A tryptophan, set on a helix beside an exposed strand edge, was the landmark of this site. The target was an archaeal M48 family metallopeptidase, possibly just one domain of it.

Target sequence: MSPELKVGPDHHYHLEFRKVKEPAVEFEPGQMTIILPKGDNPDEVVRVHSEWISHIHANVQAALRAASTRKMSGRTQPEFRNLVWKLAEECAKELGVEFYKIHFKKTADKWASCGTDGNLNFNTLMRNLPEHLIQYVVYHEIAHRKEMNHGKVFQRIMKDKFPQKRQIDMELYVYWMIVNRVS

Starting minibinder, 67 residues: MDIFEKLERIAEKVKKKSFGLSIRFTFKPLDELAEFLIEKNGYSKEEAIKEVIYEIFVFYGEKRYKQ

Computed backbone of the complex, before any changes:
Amino acid sequence: MSPELKVGPDHHYHLEFRKVKEPAVEFEPGQMTIILPKGDNPDEVVRVHSEWISHIHANVQAALRAASTRKMSGRTQPEFRNLVWKLAEECAKELGVEFYKIHFKKTADKWASCGTDGNLNFNTLMRNLPEHLIQYVVYHEIAHRKEMNHGKVFQRIMKDKFPQKRQIDMELYVYWMIVNRVS
Amino acid sequence: MDIFEKLERIAEKVKKKSFGLSIRFTFKPLDELAEFLIEKNGYSKEEAIKEVIYEIFVFYGEKRYKQ
């Protein structure tokens, strides 16, 4: 059981001492933990890094509040797979690229991926996302057929299609917390 | 150098544990990213902190390839 440390009037942080060389902040869906080297003074570490800690904490709390009001779409796995296939074909035609295969499996760490060989992977946890988020993720993976890295060219491709990219990215983070947490 | 290239270099210095559900950062790389935005892009300190937080959460949630 990790102790909690109150920092400032409205802040409560989970705190853990571990075998590490320097202080760190660790995030999980809907959680934030301050990791300290054994022997470090928790009050001093939090004081020195208070601006980062407070802003990160506020971001996590805002995402938790957003998640508590979000609704999931109803969809069967076959309906999800058909939707992804349709969107992938549309996106590939629009971008003038080809892909090899689409795979579906549950993974712990990402919505989707694209290999250099053109294999696309989509997380089955996407099944109940609103359709516009599924479209975004599919477009994102198909765009990797043009640019494998996330540099300026890739960002321009995504922003040209989705001017609201920043908002969508934050929505995906919120839904990631929902699908990986019951409450 | 753009912020994505800088994030990639910093990500090599940051170690992840478990199933990729958690993200861990030490504070020096965060300061370096914020200073980059302030000096090269004219951000205020508050804007830089918010942007760094956004990019790190999005970068790790969106950008990782399955190897």

Nothing was tested at the bench, so every structure and every change in binding came from computation.

The binder's second strand paired with Val25 and Phe27 of the target, while its second and third helices gathered around that tryptophan, Trp52. Each mutant was made from the reference, the best design up to that point, and compared with it.

With Phe27Asn+Asp31Tyr, computed binding fell sharply, and no reliable pose emerged. The binder's Phe27 had nestled among the target's Pro23, Ala24, Val25, His49, Trp52 and Ile53, and Asp31 had hydrogen-bonded to Trp52. A small polar amide probably suited that largely nonpolar pocket poorly, though either mutation could have been responsible.

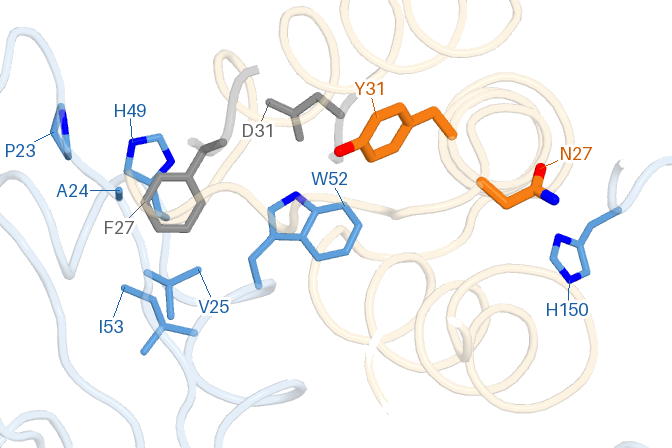
Phe27Asn+Asp31Tyr overlaid on the earlier pose near target Val25, His49 and Trp52, with old side chains gray, new ones orange and target residues blue. Dashes in these pictures mark polar contacts in a single prediction; the discussion ignores those that don't recur across predictions.

Ile53Leu left predicted binding about level. On the binder's third helix, leucine kept isoleucine's contacts with target Trp52, His55 and Ile56 but lost Asn59, apparently at little cost.

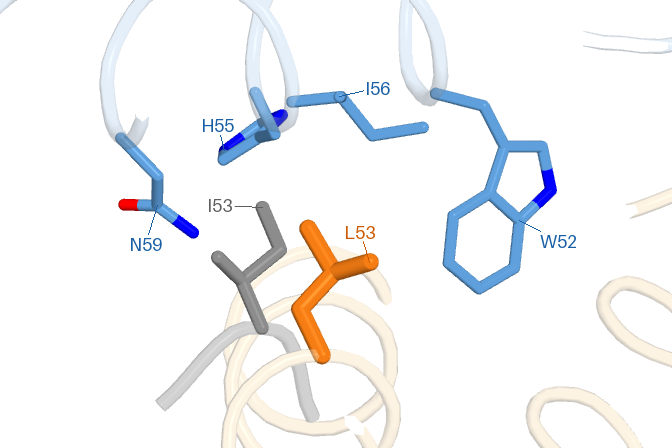
Ile53Leu with target Trp52, His55, Ile56 and Asn59.

Ile49Val+Tyr65His also made little difference to the modelled interface. On the same helix, the shorter valine still touched target Trp52 and His55, though no longer Glu51. Position 65 merely grazed the target with either ring.

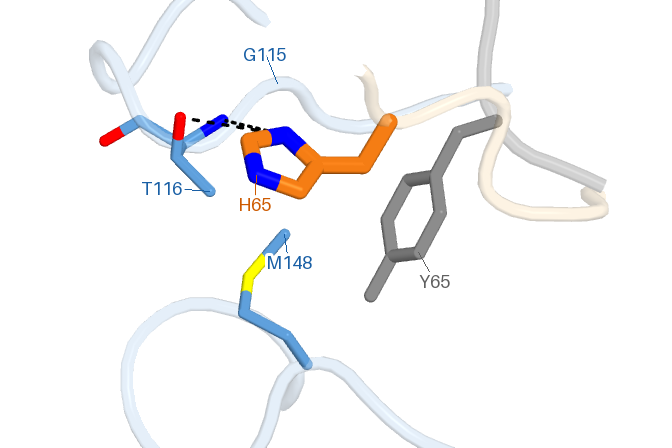
Tyr65His near target Gly115, Thr116 and Met148, with the old binder overlaid on the new pose.

Tyr54Phe+Tyr65Leu was predicted to bind better and became the reference. Phenylalanine stayed against target Arg166 and Met170, giving up the hydrogen bond to Asp169. Leucine settled against target Trp111, Val137 and His140, where tyrosine had made no firm contact. That new hydrophobic packing was a plausible cause, but the mutations were not tested separately.

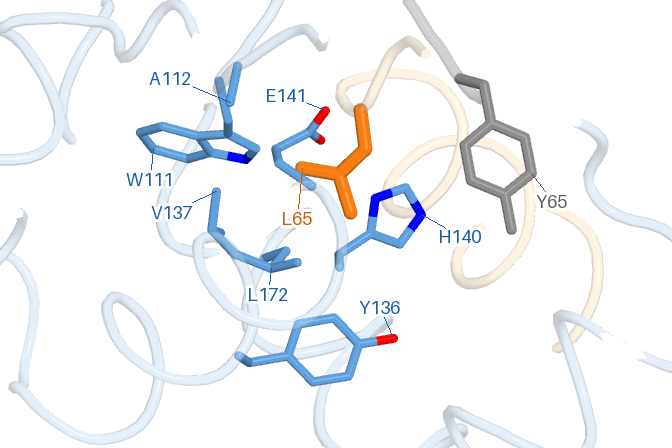
Tyr65Leu near target Trp111, Val137 and His140, with the old binder overlaid on the new pose.

Asp31Phe+Phe57Leu was predicted to destabilize the complex severely, leaving its pose uncertain. The pair removed the hydrogen bond to target Trp52 and a third-helix ring that had reached target Phe27, Asn59, Val60, Met170 and Tyr173. Either loss might have mattered.

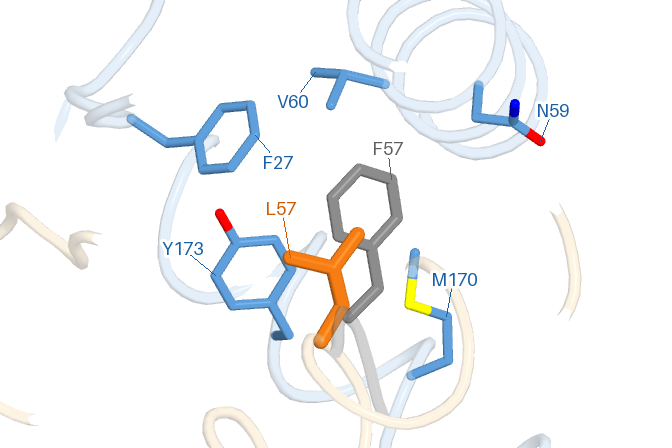
Phe57Leu with target Phe27, Asn59, Val60, Met170 and Tyr173.

The modelled interface deteriorated with Ala34Ile+Phe57Leu. Isoleucine touched target Trp52 just as alanine had, but leucine retained only Met170 and Tyr173. This suggested that leucine could not span the ring's patch, although the second-helix mutation may have contributed.

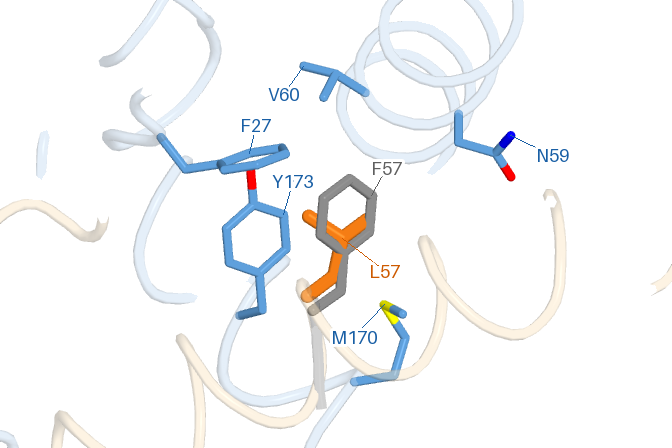
Phe57Leu amid target Phe27, Val60, Met170 and Tyr173.

Ser22Asn+Gly61Ala sent computed binding steeply down, with no dependable pose. Ser22, on the pairing strand, had rested against target Glu26, and Gly61, on the third helix, had only brushed Asp169, Leu172 and Tyr173. These light contacts did not explain the drop.

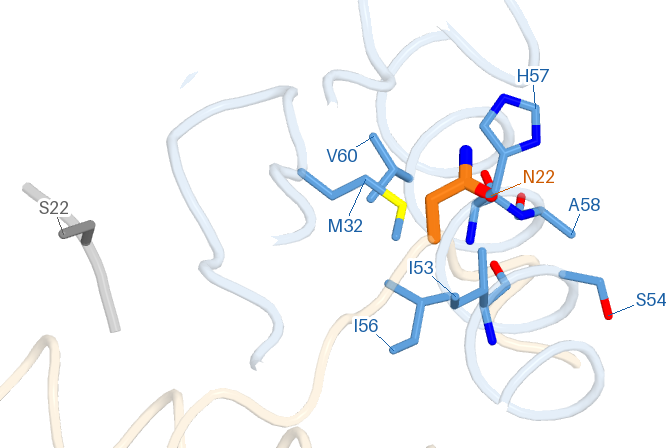
Ser22Asn overlaid on the earlier pose, with target Met32, Ile53, Ile56 and His57.

Phe19Gln+Thr26His was predicted to bind far worse and could not be placed with confidence. Phe19, on the second strand, had no lasting target contact, while Thr26, in the following loop, had touched target Glu22. The contacts offered no clear cause.

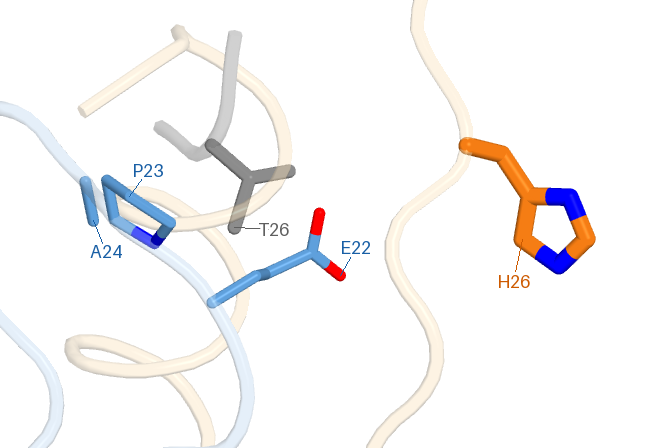
Thr26His overlaid on the earlier pose, beside target Glu22, Pro23 and Ala24.

For Phe27Ser+Glu51Asp, computed binding dropped heavily, again without a trustworthy pose. Serine removed the binder's ring from the pocket by target Trp52, and aspartate shortened a third-helix side chain that had formed a salt bridge with target Arg166. Both were plausible liabilities.

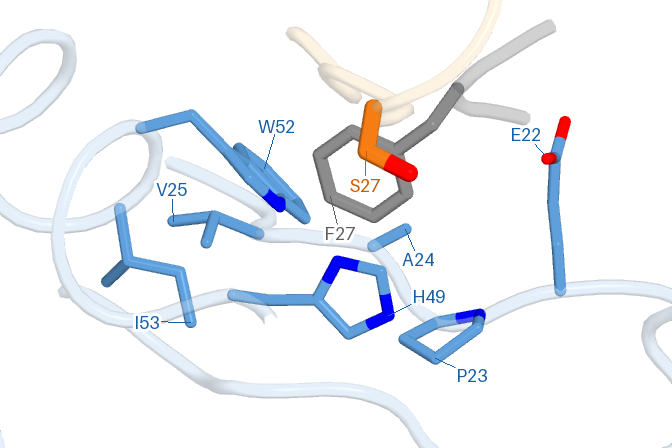
Phe27Ser with target Pro23, Val25, His49, Trp52 and Ile53.

Glu55Phe alone was predicted to destabilize the complex greatly. This third-helix glutamate had also paired with target Arg166, whereas phenylalanine found no steady partner. The arginine seemed to call for a negative charge here.

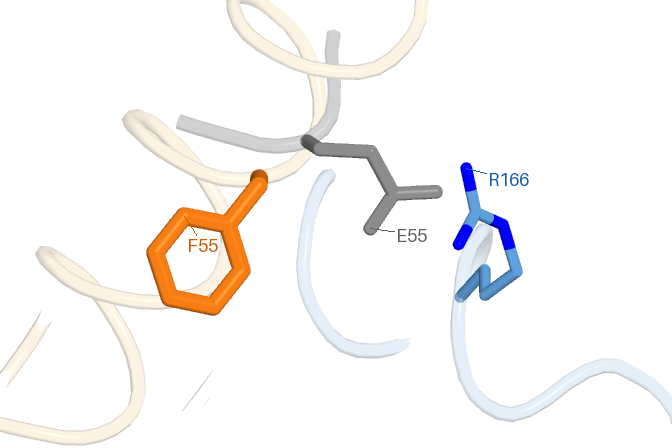
Glu55Phe beside target Arg166.

The modelled interface deteriorated badly with Arg24Tyr+Phe27Ile. On the strand, tyrosine touched target Ala24 and Ile35 but gave up arginine's salt bridge to Glu26. Isoleucine kept most of the pocket contacts and made a backbone hydrogen bond to target Pro23, yet no longer reached Ile53. Lost charge pairing, a less well filled pocket, or both could have been to blame.

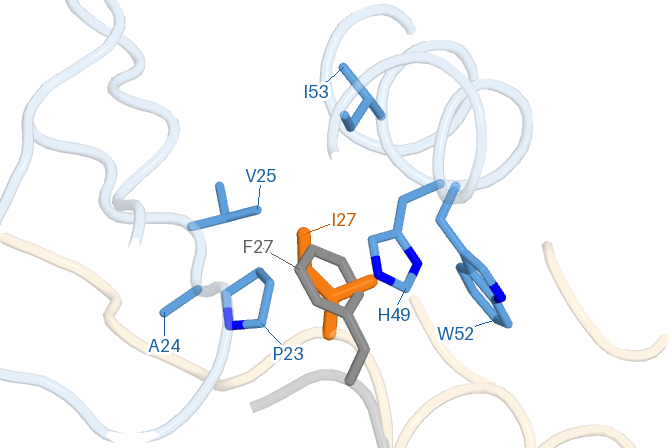
Phe27Ile with target Pro23, Val25, His49, Trp52 and Ile53.

Leu30Tyr was predicted to bind much worse. Both side chains lay against target Trp52 from the second helix, but with tyrosine the binder's Ile56 and Phe57 lost touch with the target's Phe27. The bulkier ring may have nudged the third helix out of place.

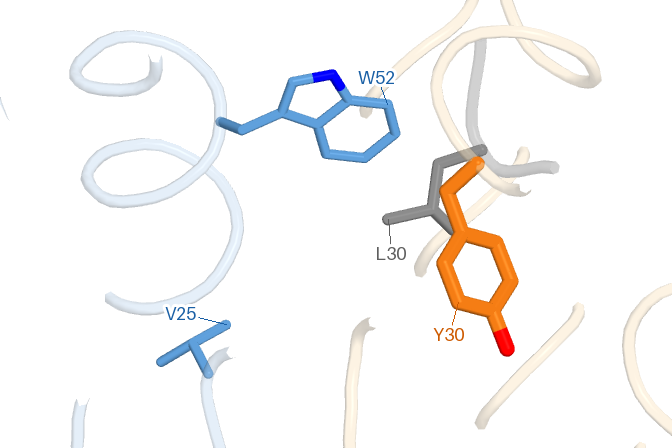
Leu30Tyr beside target Val25 and Trp52.

Computed binding went up with Leu21Tyr+Tyr60Ile, which became the reference. On the strand, leucine had packed against target Asp109, which tyrosine only skimmed. On the third helix, isoleucine kept target Tyr173 and traded Pro29 for Phe27, while the binder's Lys16 gained a salt bridge to target Glu26. A compact hydrophobe may have fitted better by those aromatic rings, though neither mutation could be credited alone.

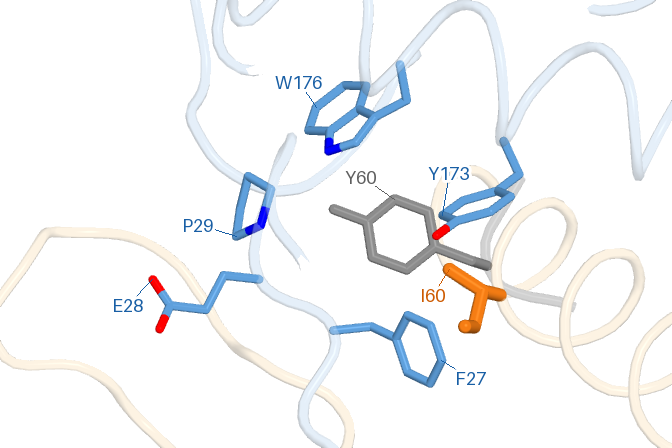
Tyr60Ile with target Phe27, Pro29, Tyr173 and Trp176.

Phe57Met lowered computed binding. Methionine touched target Phe27, Met170 and Tyr173 but, like leucine before it, missed Asn59 and Val60. A broad, rigid ring apparently covered this patch better than either aliphatic chain.

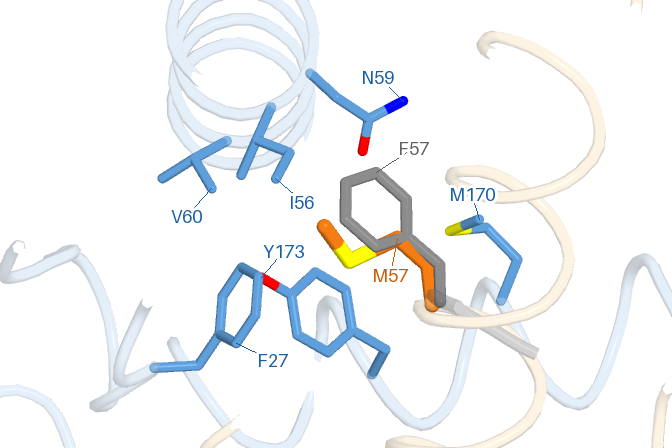
Phe57Met with target Phe27, Asn59, Val60, Met170 and Tyr173.

Phe27Ala was predicted to destabilize the complex markedly. Of the whole target pocket, alanine reached only His49, adding a backbone hydrogen bond to it. This single mutation pointed to the ring's bulk as essential, consistent with the asparagine, serine and isoleucine mutants.

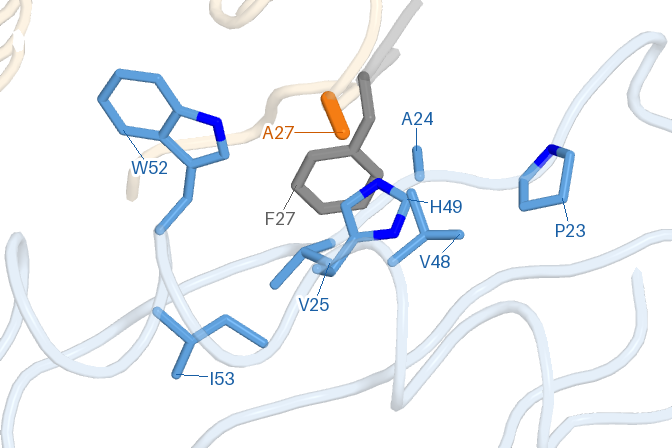
Phe27Ala with target Pro23, Val25, His49, Trp52 and Ile53.

With Phe25Ile+Ile53Met, predicted binding held about steady. Binder residue 25 lost its packing on the target's Phe27 but kept its backbone pairing with Val25, which needs no particular side chain. Methionine retained target Trp52, Ile56 and Asn59 while losing His55, so position 53 again looked tolerant.

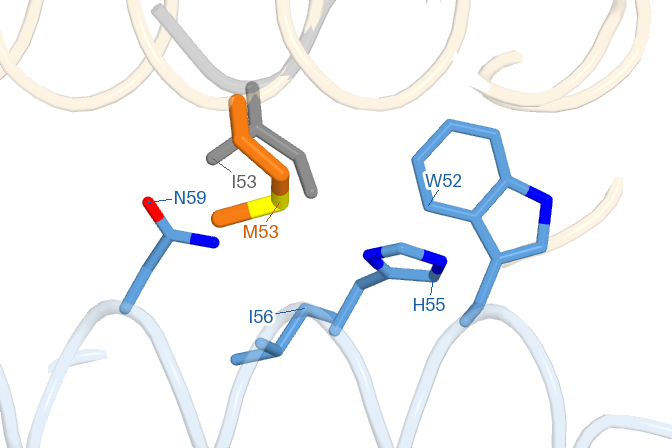
Ile53Met with target Trp52, His55, Ile56 and Asn59.

Glu55Ala+Leu65Ile was predicted to bind worse. Isoleucine kept leucine's partners and added target Tyr136, Leu172 and a backbone hydrogen bond to His140, but alanine gave up the salt bridge to Arg166. Given Glu55Phe, the missing charge was the likelier cause.

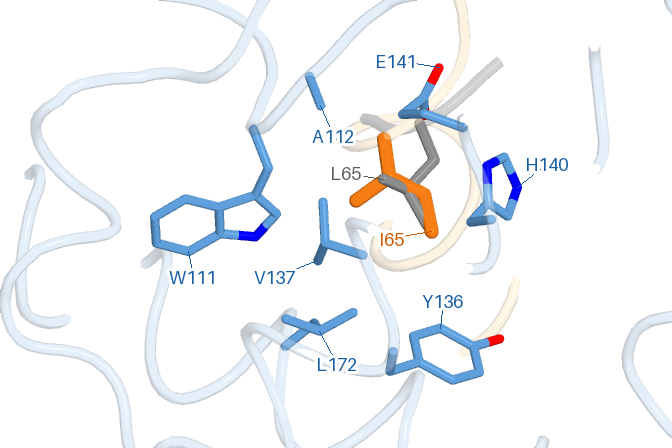
Leu65Ile with target Trp111, Tyr136, Val137, His140 and Leu172.

The modelled interface improved with Gly61Asn, and this mutant became the reference. Where glycine had hardly reached the target, asparagine hydrogen-bonded to Trp111 and Asp169 and packed against Asp169 and Leu172. The binder's Arg64 also gained a backbone hydrogen bond with target Ala112. An amide can both donate and accept hydrogen bonds, which probably suited this partly polar gap.

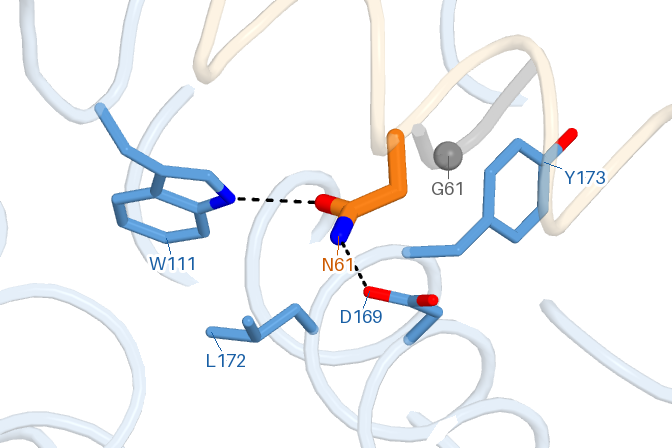
Gly61Asn with target Trp111, Asp169, Leu172 and Tyr173.

That mutant was the best overall, carrying Leu21Tyr+Tyr54Phe+Tyr60Ile+Gly61Asn+Tyr65Leu. It was predicted to bind far better than the starting design, with a confidently modelled interface.

Final sequence: MDIFEKLERIAEKVKKKSFGYSIRFTFKPLDELAEFLIEKNGYSKEEAIKEVIFEIFVFINEKRLKQ

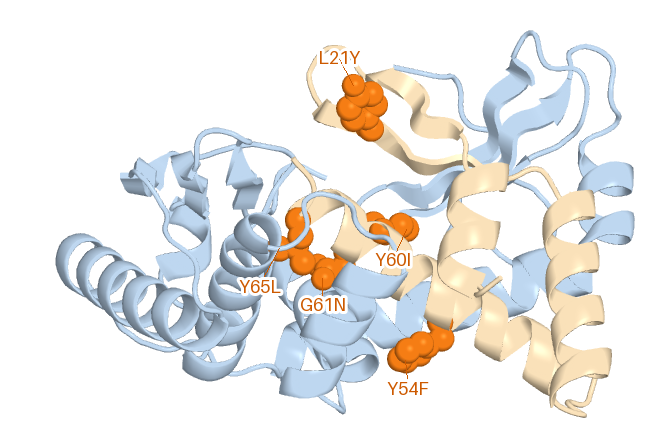
The final complex, with the target pale blue, the binder pale orange and side chains that differ from the start as orange spheres.

So what did this target want? The predictions favored a binder strand paired with the target's exposed edge, supported by phenylalanine at binder position 27, in the pocket by target Trp52, and at 57, between target Val60 and Tyr173. They favored leucine over tyrosine at binder position 30, glutamate at 55 facing target Arg166, and asparagine at 61 bridging target Trp111 and Asp169. Isoleucine at binder position 60 and leucine at 65 belonged to improved designs, though each arrived with another mutation, while position 53 accepted isoleucine, leucine or methionine. What the predictions argued against was replacing either anchoring phenylalanine with something smaller, adding bulk at position 30, or giving up the charge at 55.